Biochemist: The target is an SRPBCC domain-containing protein from an unclassified Microbacterium.

Target sequence: MADNVARADIDVEASPEKVWDIITTHASDVNFGAAVESDWTPGSPIVWRGEWNGKSFEDRGEIIEVERPRRLVLTHYSPMSGAEDTPENRHRLTYELSERDSGTHIEFTQDGNASESARAESEKNWRQHLAAVKEQAES

Starting nanobody, numbered sequentially along the chain: QVQLVESGGGLVQAEGSLRLSCLVSGDIGRLYILGWYRQAPGKQREFVARIASLGGIKYADSVRGRFTISKDNSKKTLYLQMGSLQPEDTAVYYCRLLLEEAYWGQGTQVTVSS

Here is the predicted structure of the unmutated complex.
Amino acid sequence: MADNVARADIDVEASPEKVWDIITTHASDVNFGAAVESDWTPGSPIVWRGEWNGKSFEDRGEIIEVERPRRLVLTHYSPMSGAEDTPENRHRLTYELSERDSGTHIEFTQDGNASESARAESEKNWRQHLAAVKEQAES
Amino acid sequence: QVQLVESGGGLVQAEGSLRLSCLVSGDIGRLYILGWYRQAPGKQREFVARIASLGGIKYADSVRGRFTISKDNSKKTLYLQMGSLQPEDTAVYYCRLLLEEAYWGQGTQVTVSS
């Protein structure tokens, strides 16, 4: 079944705890200039703020699961999408971190993509996000 | 294919100004980081400035207040305006693009004479 899920993965030469802190505590350093604000507590909000084409944006979501350093689940909605902010219009984002001999393997998924084209674009974007996480963690 | 081509380097006297350009070709999408790095003789390449696609500009402390990074999306060009140049700014300046992987330009030489 084609469920339009974007998937990305990467190997990072750093501990799962370090990678976790980069994805959470230091999230603003790995999101292409968007400022990220959350207390990383299940049920609490998360907000991304930035600028696109000279115009400010504020995306929002909710923290769903936090299992440091192995599993993070949250939602994401962008008002710029043009869709209403309903649970069905939110993307579910999932990070799974697993330990490897020399570091961490990250698996990432995003659901709720409206088309194969949207899925492919999202997948490309998340591969770039994971590359930024890797660069930060290994620097 | 993504390519970066720097230009605008040269010889300039101390306290002078220079503008570097980096022409970005290829499809780089919505999410990226563009930046400038430099490498002086005998030193490691060091960060100078970066501009991220979703906003946010960062400068190395050594250039804050003297250098300005900007981009012109219609010309697909990244700029570094360098003012109040000092001999310590002498280096090869590199344009860098971070996507899934990092891309580098060939570099352009900036020499600041006293």

Structural biologist: Every structure and every effect on binding here comes from computation, not from experiment.

Biochemist: The first trial is L31K+L54V+G55Y. The binder's L31, in CDR1, rests on target F32 and N125. In CDR2, L54 lies against target F32, G33, W52 and F57, while G55 grazes that patch. Do these replacements weaken binding?

Structural biologist: Yes, predicted binding is far weaker, and the variant has no reliable placement on the target. Disturbing two packed leucines may be responsible, though the bulky tyrosine could contribute. The starting design remains the parent.

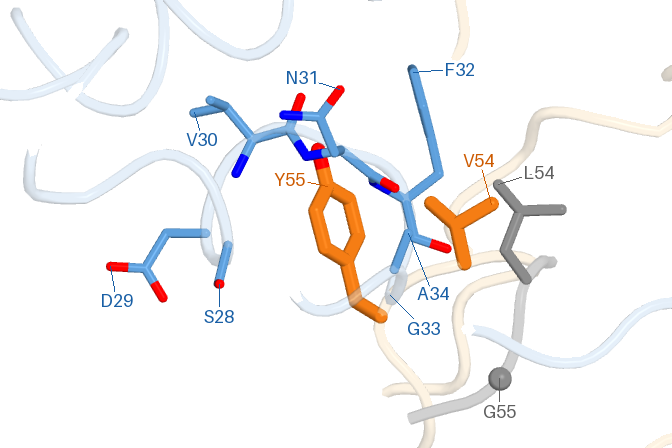
L54V and G55Y overlaid on the parent's pose near target F32 and G33, with old side chains gray, new ones orange and target residues blue. The close-ups each come from a single predicted structure, whose polar contacts are dashed; only those that persist from model to model count as bonds in the text.

Biochemist: In G55T+R96E, the binder changes G55, which brushes target F32, G33 and E51, and CDR3's R96, which forms a salt bridge with target E135. Is that positive, negative or null for affinity?

Structural biologist: Positive, the prediction says, so this becomes the parent. T55 packs against target E51, and binder L98 gains contact with target A131. That packing may outweigh placing E96 near the like charge of E135, but neither replacement can be credited alone.

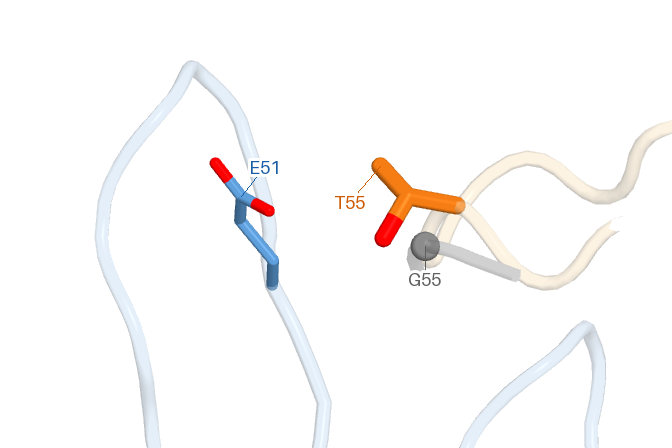
G55T beside target E51.

Biochemist: The binder's K58, in CDR2, only skims target D29. With K58H, would it hold the target more firmly?

Structural biologist: No, less firmly in the model. H58 makes no lasting contact, and binder R50 loses its hydrogen bond to the D29 backbone. A long, positive lysine probably suits this acidic spot better than a shorter, mostly neutral histidine. K58 stays.

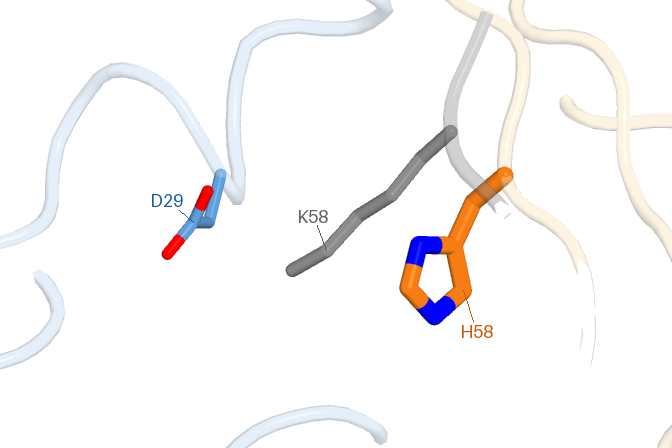
K58H beside target D29.

Biochemist: R50H replaces that same CDR2 arginine, which bonds to the backbone of target D29. Which way does affinity shift?

Structural biologist: Sharply downward, by prediction, with no dependable bound structure. Histidine probably cannot match the reach of arginine, although that one bond may not explain the whole loss. The parent keeps R50.

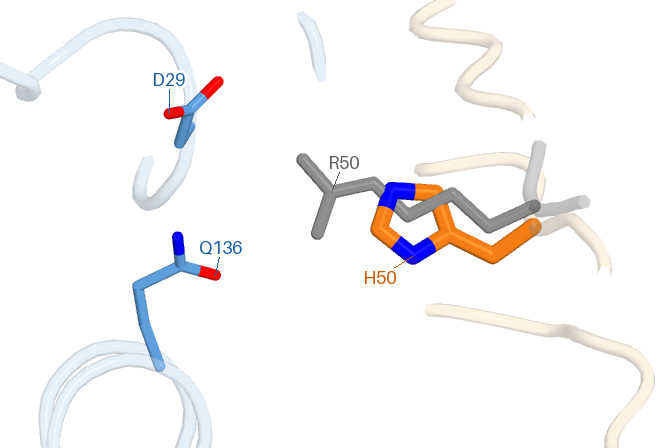
R50H with target D29 and Q136.

Biochemist: Binder L31 touches target F32 and N125 and has a backbone hydrogen bond to Q128. Does L31V alone make a weaker binder?

Structural biologist: Yes, a much weaker one is expected, and no convincing complex emerges. Valine is still hydrophobic, but it is shorter and branches closer to the backbone, so it may fail to fill the same space. L31 is retained.

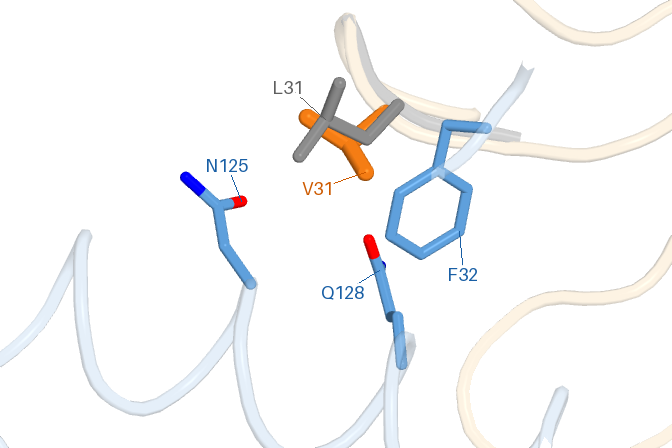
L31V among target F32, N125 and Q128.

Biochemist: Next is R30K+L98H+L99G. Binder R30 leans on target W52, L98 covers the target's helical A131, A132 and E135, and L99 lightly meets Q128 and A131. How do you rate it for affinity?

Structural biologist: Strongly negative in the prediction, so the parent stands. The binding geometry is uncertain. Histidine may be too polar for the alanine patch, and glycine may loosen CDR3, but neither effect can be separated from R30K.

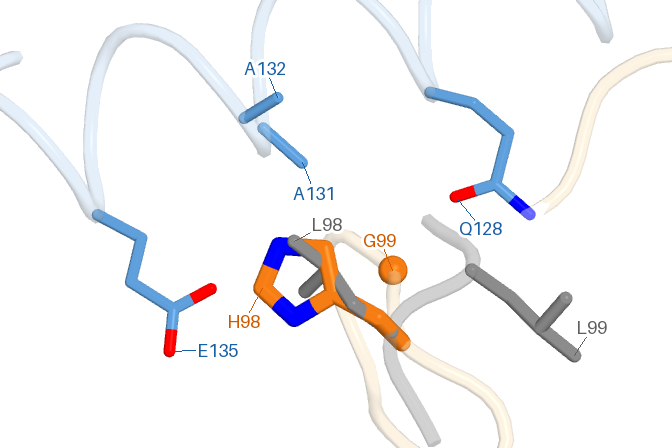
L98H and L99G with target Q128, A131, A132 and E135.

Biochemist: Binder T55 packs against target E51, while Y32 has marginal contact with target F32 and Q128, as K58 does with D29. Would Y32L+T55K+K58H give a firmer hold?

Structural biologist: No, the computed hold is far looser, without a trustworthy pose. K58H is already unfavorable alone, and the other replacements presumably add to the loss. None is kept.

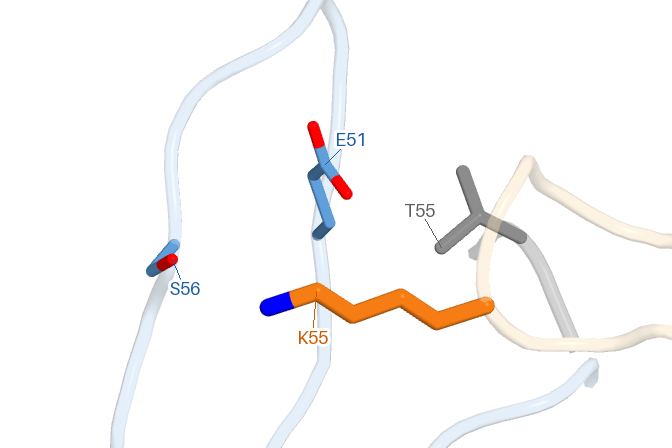
T55K superimposed on the parent's pose, with target E51 and S56.

Biochemist: G56D changes a CDR2 glycine that just reaches target G33. Where do you expect affinity to move?

Structural biologist: Steeply downward. The model cannot settle on a placement. Aspartate may crowd the target's loop with a charged group, or CDR2 may need the backbone freedom of glycine. G56 stays.

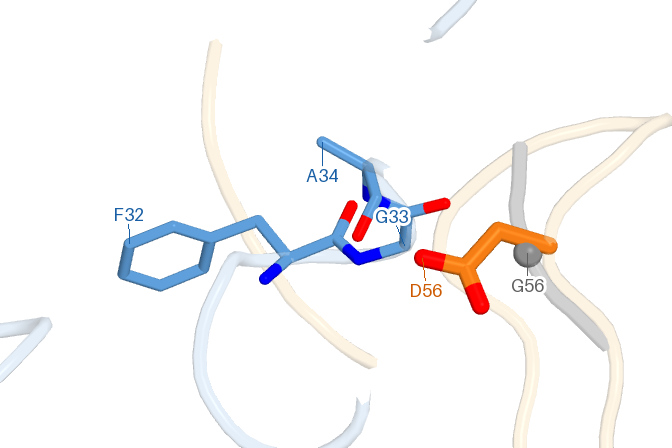
G56D laid over the parent's pose beside target F32, G33 and A34.

Biochemist: L98F puts an aromatic ring where the binder's leucine meets target A131, A132 and E135. Does it weaken binding?

Structural biologist: No, predicted binding is stronger, and this is the new parent. F98 keeps those contacts and also reaches target F32, so the larger ring plausibly helps by spanning helix and loop. Elsewhere, binder E96 no longer sits close to target E135, binder E100 shifts its packing from R127 to Q128, and binder R50 loses its bond to D29.

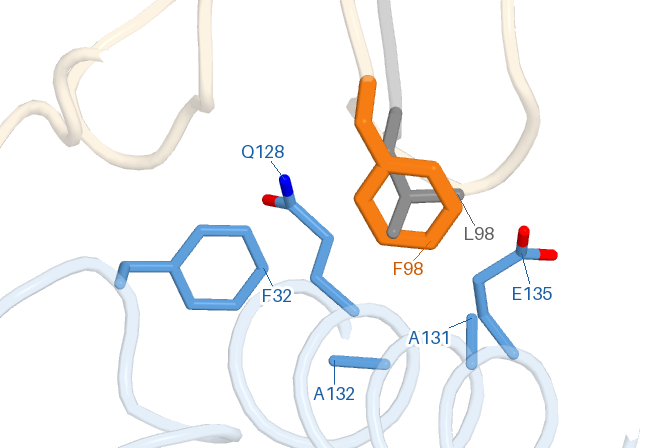
L98F with target F32, A131, A132 and E135.

Biochemist: Now A52L+L54V+K58Y. Binder A52 sits on target F32, L54 nestles among F32, G33, A34, W52 and F57, and K58 now forms a salt bridge with target D29. Positive, negative or null?

Structural biologist: Heavily negative for modelled affinity, with no credible docking arrangement. Crowding at 52, a shorter side chain at 54 and the missing charge at 58 are all possible causes. The parent is unchanged.

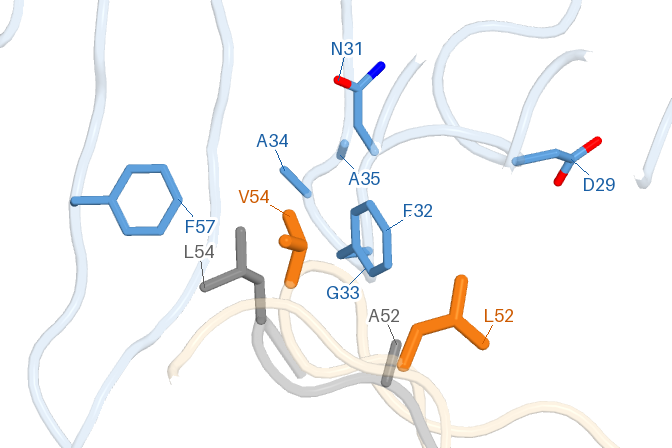
L54V and A52L overlaid on the parent's pose near target F32, G33, A34 and F57.

Biochemist: S53G+L54F+F98P alters binder S53, which grazes target F32, E51 and W52, along with L54 in its aromatic patch and F98 across the target's loop and helix. Would the grip be firmer?

Structural biologist: No, it is predicted to be far less firm, and no clear pose results. Proline removes the ring at 98 and constrains the backbone, which could distort CDR3, though the CDR2 replacements may matter too. All are dropped.

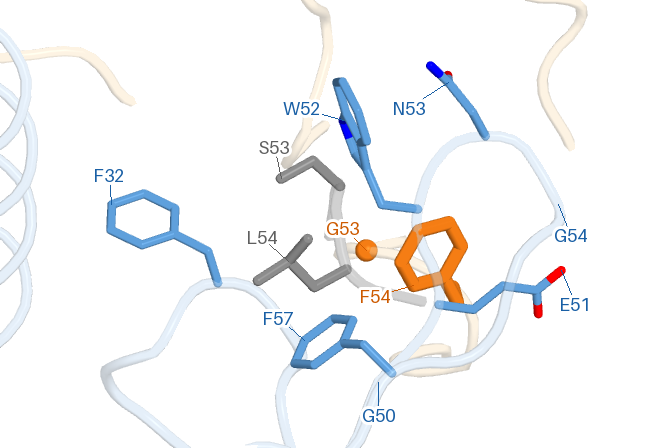
L54F and S53G set onto the parent's pose near target F32, E51, W52 and F57.

Biochemist: In CDR3, E100 forms a salt bridge with target R127 and rests against Q128. In which direction does E100L move affinity?

Structural biologist: Far downward in the calculation, which leaves the binder's position unresolved. Leucine offers packing but cannot pair with arginine, so the lost charge is the likely cause. E100 remains.

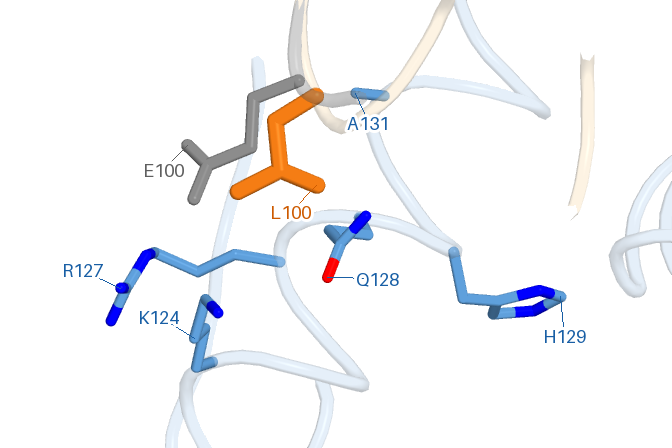
E100L superimposed on the parent's pose by target R127 and Q128.

Biochemist: In CDR1, Y32 brushes target F32 and I33 packs against it. Does Y32D+I33M make the binder weaker?

Structural biologist: Yes, much weaker as modelled, with no well-defined complex. A new charge near the target's phenyl ring may be costly, or flexible methionine may fit less neatly than isoleucine. The parent carries on.

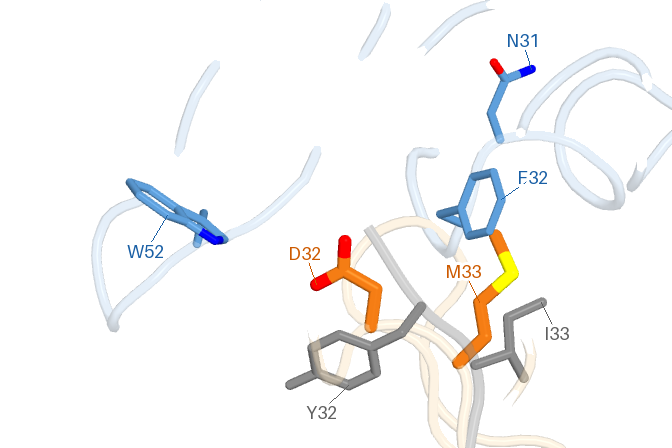
I33M and Y32D laid over the parent's pose, with target N31, F32 and W52.

Biochemist: Binder T55 packs against target E51 and hydrogen-bonds to its backbone, L99 skims target F32 and Q128, and A102 has no consistent contact. How do you rate T55G+L99I+A102S?

Structural biologist: Positive for predicted affinity, and it becomes the parent. I99 gains a backbone hydrogen bond to target Q128, while G55 only grazes E51 and S102 just reaches E135. Isoleucine may seat CDR3 better, but its contribution is not isolated. The threonine contacts appear dispensable in this combination.

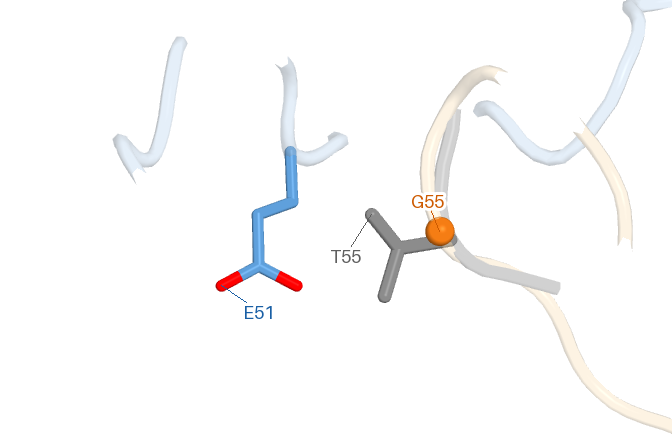
T55G beside target E51.

Biochemist: Binder E100 still pairs with target R127 and lies against Q128. With E100V, would the binder hold on more tightly?

Structural biologist: No, far less tightly, according to the model. V100 still touches Q128, but the salt bridge disappears, as does the backbone bond from binder I99. Together with E100L, this suggests that hydrophobic contact cannot stand in for the charge. E100 is kept.

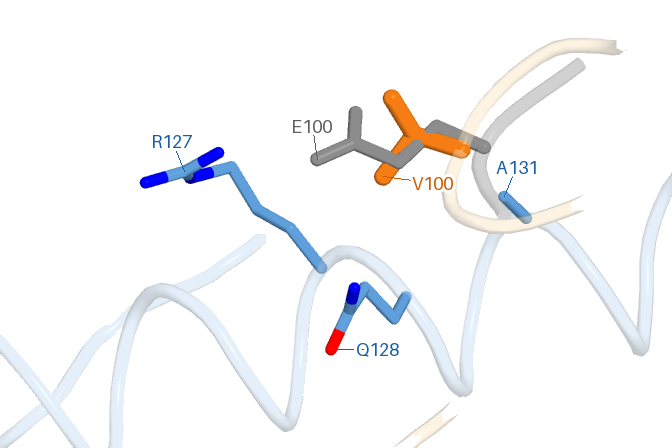
E100V with target R127, Q128 and A131.

Biochemist: Binder L54 fills its aromatic patch and makes backbone hydrogen bonds with target F32 and E51, while I99 bonds to target Q128. Which way does L54F+I99S shift affinity?

Structural biologist: A large drop is predicted, so the parent stays. Yet F54 keeps the same partners, S99 hydrogen-bonds to Q128, and binder N73 gains contacts with target W52 and N53. Binder F98 does lose its packing against target F32, which may matter, but the contacts do not readily explain so large a fall.

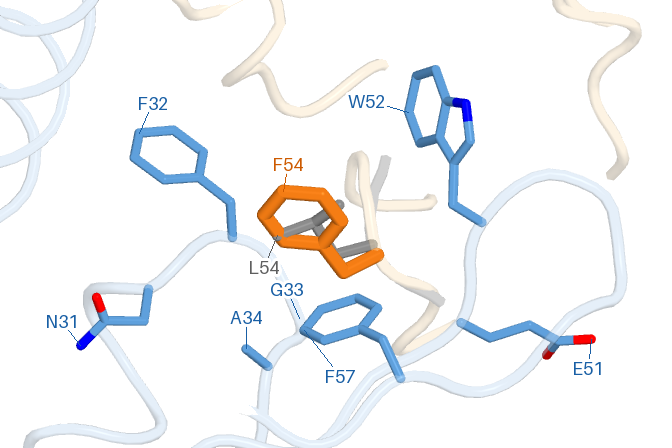
L54F among target F32, G33, A34, E51, W52 and F57.

Biochemist: Binder Y32 and G56 lightly touch target F32 and G33, respectively, and F98 spans target F32, A131, A132 and E135. Does Y32H+G56L+F98I weaken binding?

Structural biologist: Yes, greatly in the prediction, and no reliable pose is found. Losing the ring at 98 or the glycine at 56 would fit earlier trials, though the causes are entangled. Nothing carries forward.

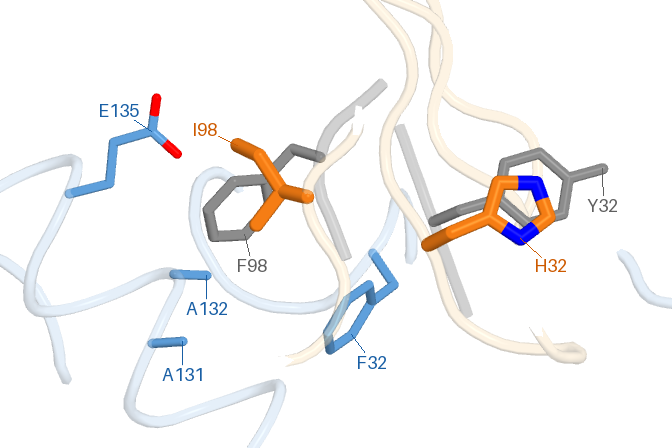
F98I and Y32H with target F32, A131, A132 and E135.

Biochemist: F98Y adds only a hydroxyl to the binder's ring that lies on target F32, A131, A132 and E135. Is it positive, negative or null?

Structural biologist: Negative for computed affinity, so F98 stays. Y98 keeps the other contacts but trades packing against A131 for a hydrogen bond to its backbone, while binder E100 now packs against A131. The new bond may not repay the cost of stripping water from the hydroxyl.

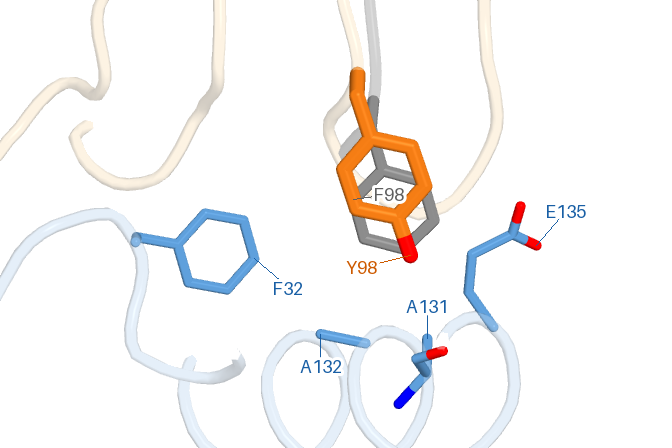
F98Y against target F32, A131, A132 and E135.

Biochemist: Which design comes out best overall?

Structural biologist: The one carrying R96E+L98F+L99I+A102S, with position 55 back to glycine. It is predicted to bind far better than the start, and its interface is modelled with confidence.

Final sequence: QVQLVESGGGLVQAEGSLRLSCLVSGDIGRLYILGWYRQAPGKQREFVARIASLGGIKYADSVRGRFTISKDNSKKTLYLQMGSLQPEDTAVYYCELFIEESYWGQGTQVTVSS

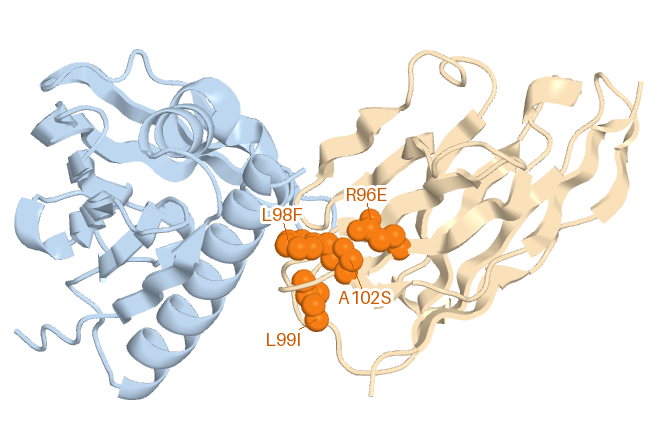
The whole final complex, with the target pale blue, the binder pale orange and side chains that differ from the start as orange spheres.

Biochemist: So what does this target want from a binder?

Structural biologist: The predictions favor hydrophobic packing around target F32, supplied by binder L31, I33, A52, L54 and F98, with R30 and L54 against target W52. Leucine is preferred to valine at 31, and phenylalanine to either leucine or tyrosine at 98. Around that core, they favor complementary charges, binder E100 for target R127 and binder K58 for target D29, and backbone hydrogen bonds from L31, L54 and I99.

They argue against hydrophobic replacements at 100, histidine at 50 or 58, and aspartate in place of G56. Every variant that alters L54 also fares much worse, though always alongside other replacements, so leucine is the cautious choice there.